Side-chain replacements in a minibinder against ribonuclease VapC

The target is ribonuclease VapC from an Actinomycetes bacterium.

Target sequence: MARVVLDTDVLIDHLGGRDALSSEFSGSSYSTVTRAELYGGKQADESIIDRLLDQFDEVSVDRLVAEEAGRIRLEFGVRLPDALIAATAICVKRPLFTRNVRDFRRIKRLRLHPSDR

Starting binder sequence: MSEKEKEIRKRLFEFIKSDYEPVKAFGDEFLEEFKEFALASFLAVFQKQLKGYSLEEAEKIFEEVFELFLKELKKEKKKEQ

Computed backbone of the complex, before any changes:
């Protein structure tokens, strides 16, 4: 089992029928920022989003995640939603799985899941 | 059964087989977890094809196809002995 933090774009691709997410990622985590982004998108009805996200562990933006995201944003200049997702991965000590490797690679404390998908 | 539903079932069977391959080595104890994940994936990935189907109807299709997958999996294990 590959236990990672899933970036929003991975789940958007899955919901769009592109590059479907493998069952080997069962039990991975996602940030409540990702739930907000999916709910605010047009990729699926909320019931489908809920059923999908029920396969993973939800991580809230708590004080520790928020403080770390602020440090990441200040130090590396990334957008706040990306900083929050990166901070989640750092705080739960799991690699981030993202289609947008270039934007996250500059965050030196962040581990990235090796992916060419 | 409609031609649309026949195509859904064929594609779902292939989808389940393909999705199982990476977790095959974890053995039968993971089949229930795999089933739950595969159902969630089916509902997400097949949204366009499932237009006109209720959730209950889609879940029934999944259950029936998953049972066929399990039967094929049992046959393959017996051949490998």
């Amino acid at each position: 089992m590959a236990r990672v933090v899933l970036d929003t774009d991975v789940l958007i691709d899955h919901l769009g029928g592109r590059d479907a997410l493998s069952s080997e990622f069962s039990g991975s985590s996602y940030s409540t920022v990702t739930r907000a982004e999916l709910y605010g998108g047009k990729q699926a009805d909320e019931s489908i989003i809920d059923r999908l996200l029920d396969q993973f562990d939800e991580v809230s933006v708590d004080r520790l995640v928020a403080e770390e995201a602020g440090r990441i944003r200040l130090e590396f200049g990334v957008r706040l939603p990306d900083a929050l997702i990166a901070a989640t991965a750092i705080c739960v000590k799991r690699p981030l799985f993202t289609r947008n490797v270039r934007d996250f690679r500059r965050i030196k404390r962040l581990r990235l899941h090796p992916s060419d998908r | 059964m409609s031609e649309k539903e026949k195509e859904i079932r064929k594609r779902l069977f292939e989808f389940i087989k393909s999705d199982y391959e990476p977790v095959k080595a974890f053995g039968d104890e993971f089949l229930e977890e795999f089933k739950e994940f595969a159902l969630a994936s089916f509902l997400a990935v097949f949204q366009k094809q499932l237009k006109g189907y209720s959730l209950e109807e889609a879940e029934k299709i999944f259950e029936e196809v998953f049972e066929l997958f399990l039967k094929e999996l049992k046959k393959e294990k017996k051949k490998e002995q």

All structures and changes in binding described here come from a computational model that judges predicted interfaces, and none is measured.

Trial 1. The replacement A40D makes predicted binding far weaker than for the starting design, which serves as the first reference. Binder Ala40, in helix 2, rests against target Arg51 and Gln55. An aspartate beside an arginine might suggest a salt bridge, but the model cannot place this variant reliably on the target. One plausible reading is that the spot is too snug for a larger side chain whose charge also needs water around it. Ala40 stays.

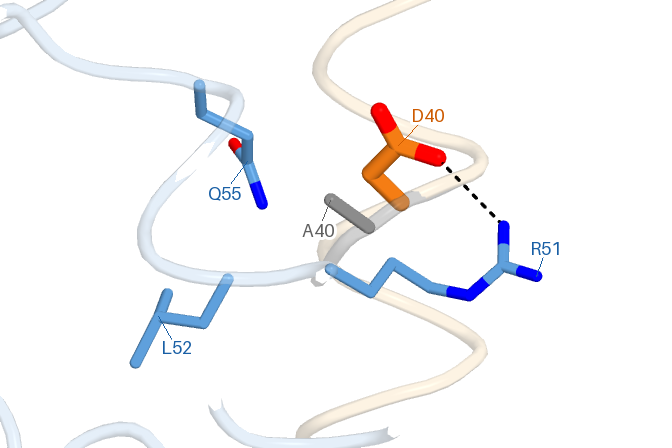
Close-up of A40D with target Arg51, Leu52 and Gln55, showing the old side chain in gray, the new one in orange and the target's residues in blue. Here and below, any dashes link polar atoms that lie close in one sampled model; the description keeps to bonds found in a majority of the models.

Trial 2. With D19H, the modelled interface deteriorates. Binder Asp19, in helix 1, lies against target Ser23, hydrogen bonding to it through its own backbone while its carboxylate engages the serine's backbone and side chain. With histidine, the binding arrangement becomes uncertain, so the new contacts cannot be read. A bulky, rigid ring probably cannot present its polar atoms where this stretch of target needs them.

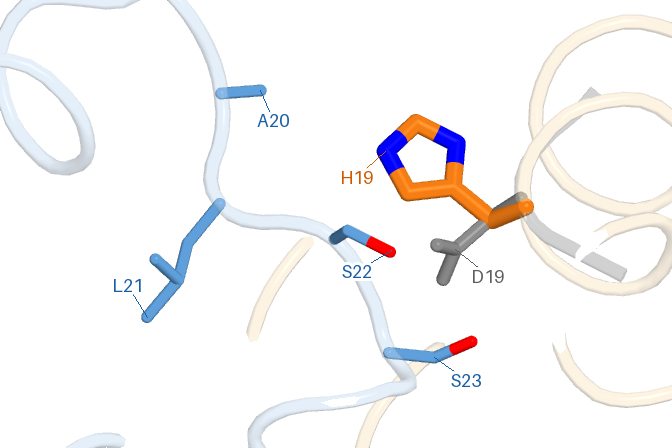
D19H, shown with target Ala20, Leu21, Ser22 and Ser23.

Trial 3. F37I leaves the binder far less likely to bind, by the model. In the reference, Phe37 projects from binder helix 2 and meets target Ser22, Ser23, Ser26, Gln55 and Phe56, bridging segments that are distant in the target's sequence. The isoleucine variant has no dependable placement. Since isoleucine is also hydrophobic, the loss suggests that the reach and flat face of the aromatic ring matter here.

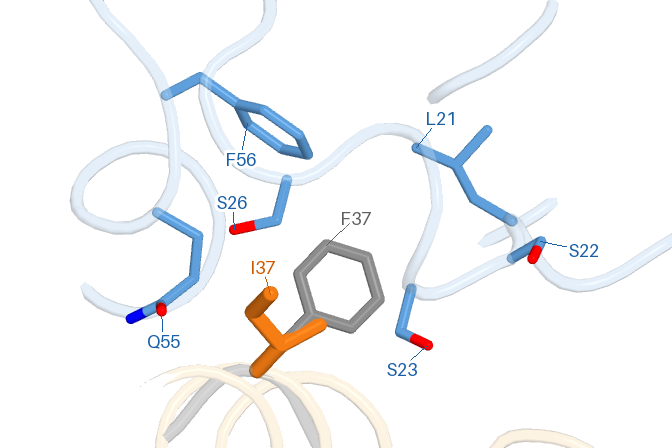
F37I laid onto the earlier design's pose, with target Leu21, Ser22, Ser23, Ser26, Gln55 and Phe56.

Trial 4. Predicted binding is far stronger with F26E. Binder position 26 sits in the loop between helices 1 and 2, and both the old phenylalanine and the new glutamate lean on target Met1, so the contacts alone do not explain the gain. Possibly the glutamate's methylene groups supply enough contact with the methionine, while its charged tip suits a partly exposed loop better than a ring does. The F26E design becomes the reference.

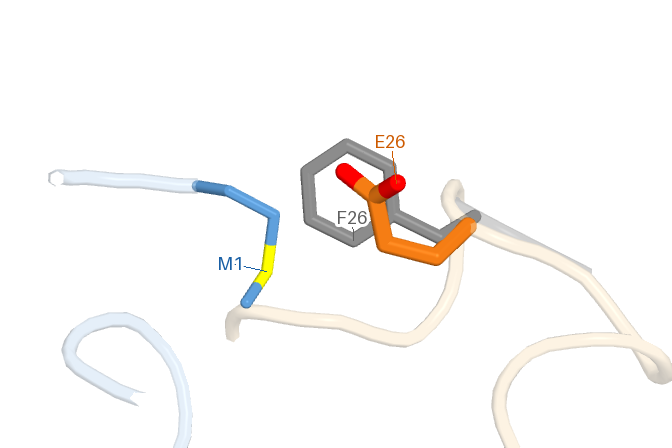
F26E, shown with target Met1.

Trial 5. Y53F leaves predicted binding about where it was. Binder Tyr53 lies in the loop after helix 2 and has no persistent contact with the target, and neither does phenylalanine. The replacement removes only a hydroxyl group, which the interface apparently does not use. The reference keeps its tyrosine.

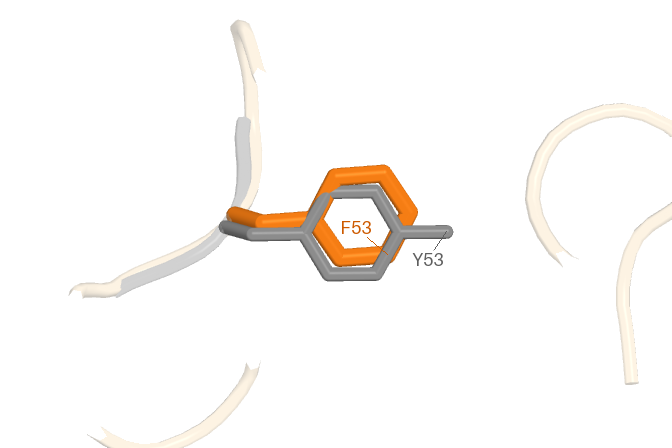
Y53F, with no target residue near enough to be drawn.

Trial 6. After D19N, the design is less likely to bind, by the model. The hydrogen bonds between binder Asp19 and target Ser23 give way to only glancing contact between the asparagine and target Leu21, Ser22 and Ser23. Asparagine is nearly the same size as aspartate, but it loses the charge and trades an accepting oxygen for a donating nitrogen. At this short length, the amide seems unable to find substitute partners.

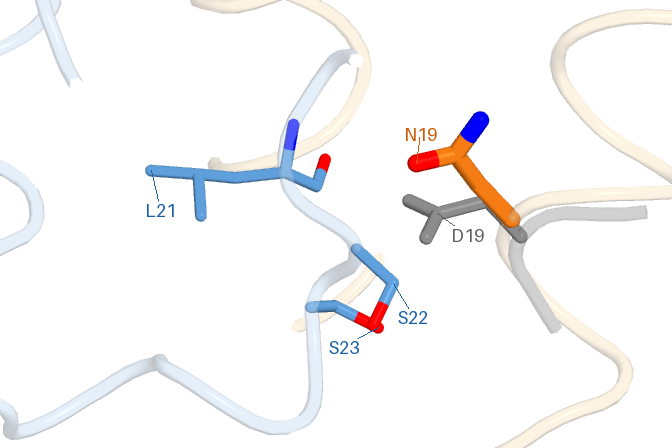
D19N, shown with target Leu21, Ser22 and Ser23.

Trial 7. A40T weakens predicted binding. Threonine still sits against target Arg51 and Gln55, as alanine does, but binder Phe37, about a helical turn away, loses its packing against target Gln55. The branched side chain may crowd that glutamine and disturb its fit with the ring. Together with A40D, this points to a need for a small residue at binder position 40.

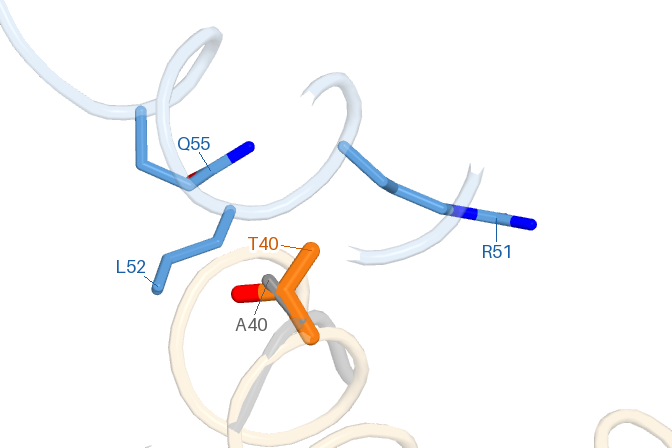
A40T, shown with target Arg51, Leu52 and Gln55.

Trial 8. The modelled interface deteriorates with E26D. Binder Glu26 rests on target Met1, whereas aspartate only grazes it. The charge is the same and the side chain is shorter by one methylene, so the likely cause is a loss of reach and of nonpolar surface. A negative charge alone does not reproduce what glutamate does in this loop.

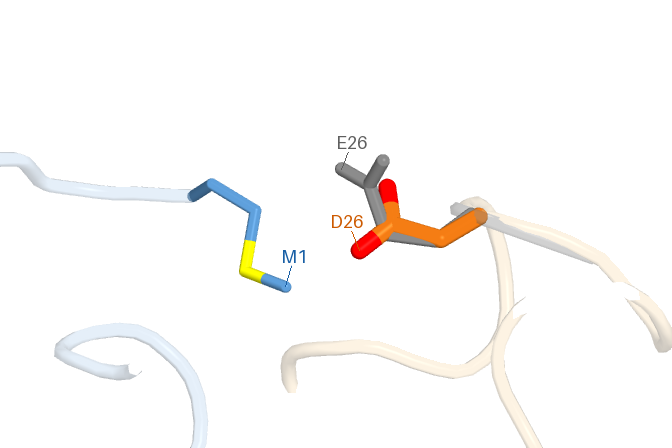
E26D, shown with target Met1.

Trial 9. F37N gives far weaker predicted binding. In the reference, binder Phe37 nestles among target Ser22, Ser23, Ser26, Gln55 and Phe56, and its backbone also hydrogen bonds to that glutamine. With asparagine, the model no longer settles on a convincing complex. Although much of this target patch is polar, a small polar side chain does not suit it. As with isoleucine, what seems to be missing is the ring's broad surface.

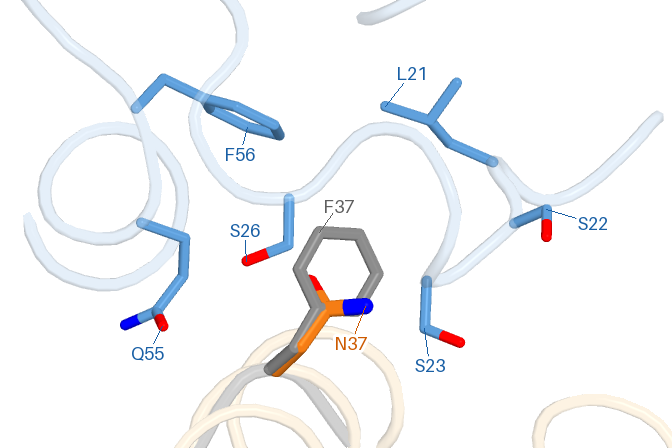
F37N laid onto the earlier design's pose, with target Leu21, Ser22, Ser23, Ser26, Gln55 and Phe56.

Trial 10. E33I makes binding less likely, by the model. Binder Glu33, in helix 2, hydrogen bonds to target Ser26. Isoleucine has no polar group for that job and only brushes the serine. Binder Asp19 also loses its packing against target Ser23 and its bond to that side chain, which suggests that the change loosens the neighbouring part of the interface too.

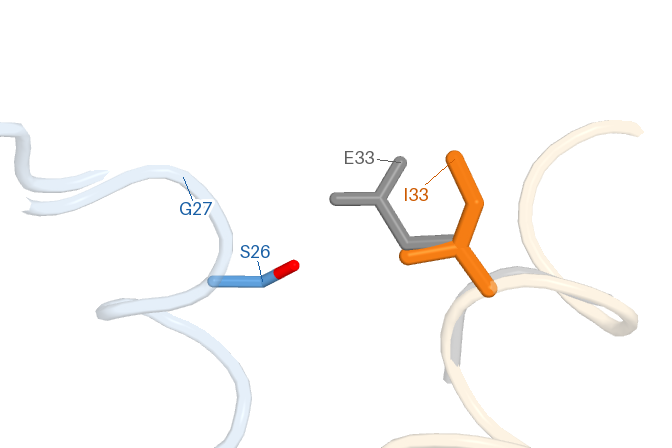
E33I, shown with target Ser26 and Gly27.

Trial 11. With D19Q, the modelled interface improves. The contacts of binder Asp19 all centre on target Ser23. Glutamine keeps the bond from its own backbone to that serine and the bond to the serine's backbone, while giving up the one between side chains. It adds a hydrogen bond to the backbone of target Leu21 and shifts its packing to target Ser22. Given the result with asparagine, the extra methylene probably lets the amide reach these main-chain partners. The reference now carries F26E and D19Q.

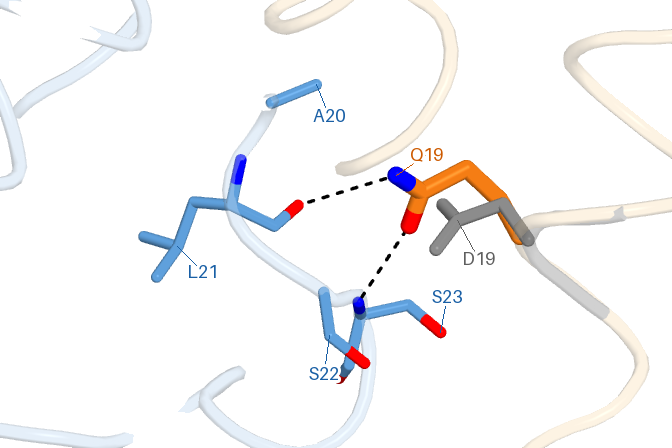
D19Q, shown with target Ala20, Leu21, Ser22 and Ser23.

Trial 12. Predicted binding is weaker after E26P. Proline does not maintain the contact that binder Glu26 makes with target Met1, and binder Phe30, in helix 2, loses its hold on the same methionine. Proline has little reach and restricts the backbone, so it may reshape the loop and unsettle the fit around the target's N-terminus.

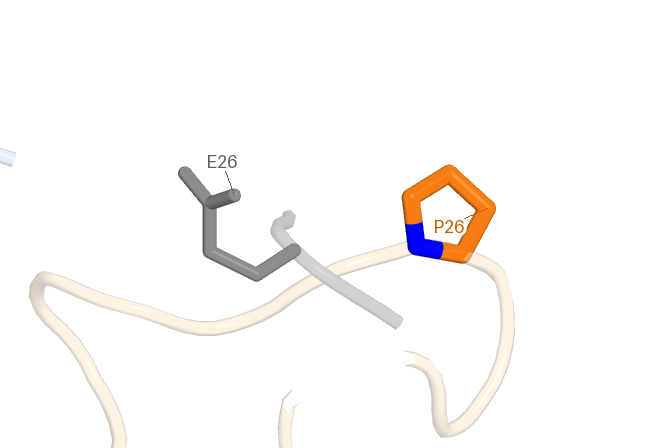
E26P, with the old binder laid onto the new pose and no target residue near enough to be drawn.

Trial 13. E26K leaves the design about as likely to bind as the reference, by the model. Lysine lies against target Met1 just as glutamate does. Because reversing the charge has so little effect, its sign is probably unimportant here. What the two residues share is a flexible hydrocarbon stem ending in a water-friendly group. Glu26 stays in the binder.

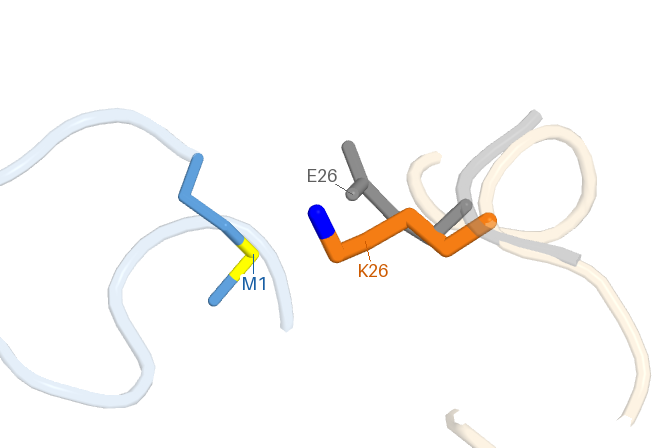
E26K, shown with target Met1.

Trial 14. Y53F, now made on the reference that includes D19Q, leaves the modelled interface essentially unchanged. Once again, neither aromatic residue in this binder loop keeps contact with the target. The hydroxyl appears dispensable in both backgrounds, and the replacement is not carried forward.

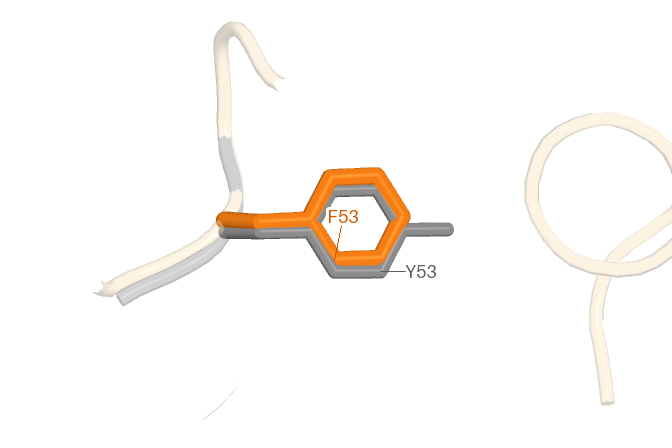
Close-up of Y53F, with no target residue in drawing range.

Trial 15. K35R makes no appreciable difference to predicted binding. Binder Lys35 belongs to helix 2, which supplies much of the interface, but neither it nor arginine engages the target consistently. Successive residues in a helix point in different directions, so a position can sit beside interface residues and still contribute little. The lysine is retained.

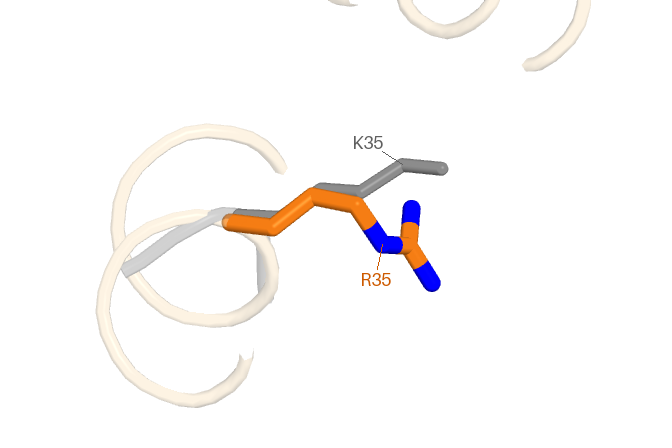
K35R, with no target residue near enough to be drawn.

Trial 16. With E26Q, predicted binding holds about level. Glutamine has glutamate's length without its charge, and it preserves the contact with target Met1. Negative, positive and neutral side chains thus perform alike at binder position 26 when they are long and polar, which supports the idea that reach matters more than charge. The reference is unchanged.

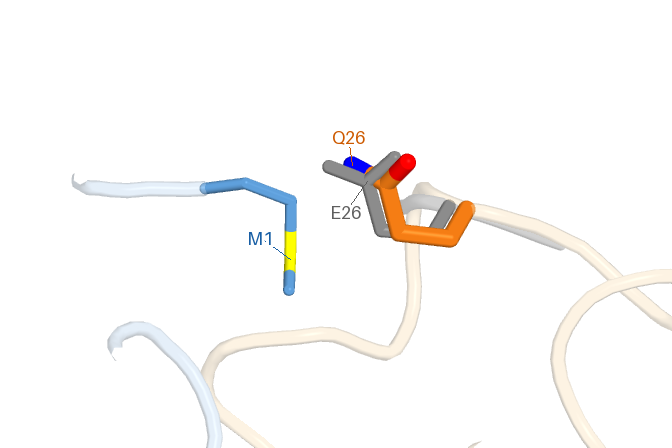
E26Q, shown with target Met1.

Trial 17. The modelled interface is much the same after E67D. Binder position 67, in helix 3, has no lasting contact with the target as either glutamate or aspartate. The shortening that is costly at binder position 26 is tolerated here, presumably because there is no partner to reach. The binder keeps Glu67.

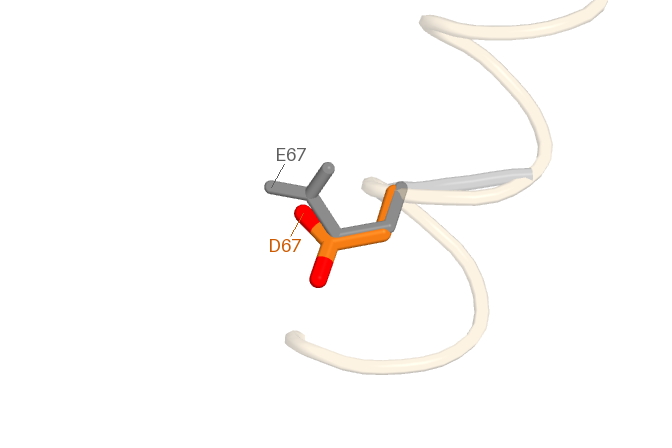
E67D, with no target residue in drawing range.

Trial 18. F34N makes the modelled interface deteriorate sharply. Binder Phe34, in helix 2, presses against target Ser23, while asparagine instead hydrogen bonds to target Ser26. Other contacts shift as well. Binder Pro22 now meets target Ser22, binder Glu36 forms a salt bridge with target Arg51, and binder Gln19 gains a side-chain bond to target Ser23. However, Gln19 loses the bond from its own backbone to that serine, and binder Glu26 parts from target Met1. The added contacts apparently cannot make up for the lost ring and the disturbed fit, so the replacement is dropped.

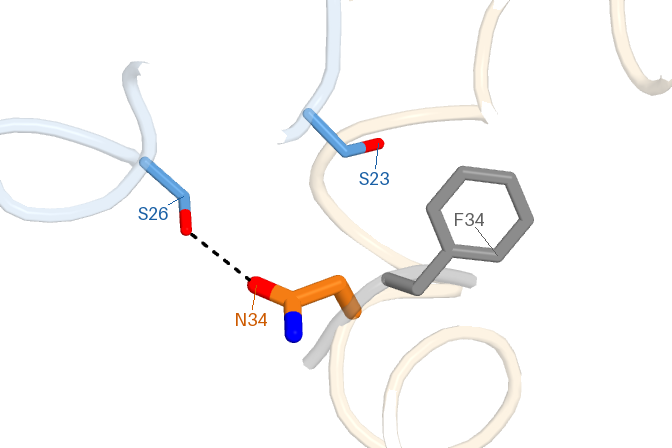
F34N, shown with target Ser23 and Ser26.

The best design overall is the one from trial 11, carrying F26E and D19Q. Its predicted binding is far stronger than that of the starting design, and its interface is modelled with confidence.

Final binder sequence: MSEKEKEIRKRLFEFIKSQYEPVKAEGDEFLEEFKEFALASFLAVFQKQLKGYSLEEAEKIFEEVFELFLKELKKEKKKEQ

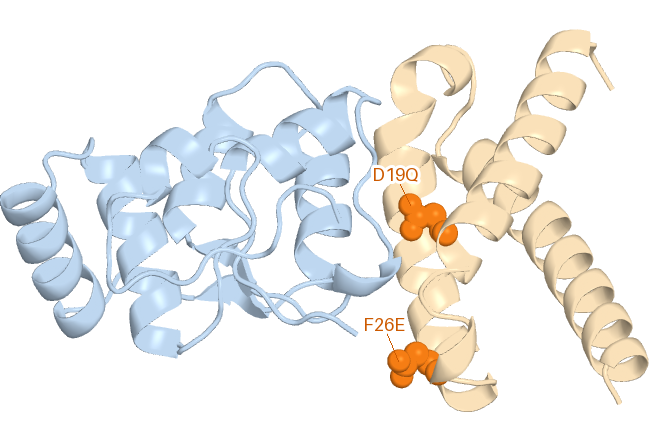
The whole final complex, with the target in pale blue, the binder in pale orange and the side chains changed by D19Q and F26E as orange spheres.

For this target, the predictions favor aromatic rings at binder positions 34 and 37. Phe34 covers target Ser23, and Phe37 joins that serine-rich stretch to target Gln55 and Phe56. Asparagine at either position, or isoleucine at 37, carries a large predicted cost. Nearby, binder position 40 does best as a small alanine against target Arg51 and Gln55, with threonine and especially aspartate to be avoided. At binder position 33, glutamate, which can hydrogen bond to target Ser26, is preferred to isoleucine.

At binder position 19, the predictions favor glutamine, which reaches the backbone of target Leu21 and Ser23. Aspartate comes next, ahead of asparagine and histidine. At binder position 26, they favor a long, flexible side chain with a polar end beside target Met1: glutamate, lysine and glutamine do about equally well, while phenylalanine, aspartate and proline fall short.

The final model also has binder Val23 against target Met1, Ser23 and Glu24, binder Phe30 against target Met1, and binder Ser41 and Val45 at target His14. Binder Leu43 and Glu59 meet target Arg51, the latter through a salt bridge, and binder Gln47 hydrogen bonds to the backbone of target Leu15 and Gln43. These positions are not varied in the trials, so their preferences remain open. Conservative replacements at binder positions 35, 53 and 67, which lack stable contacts with the target, offer no predicted gain.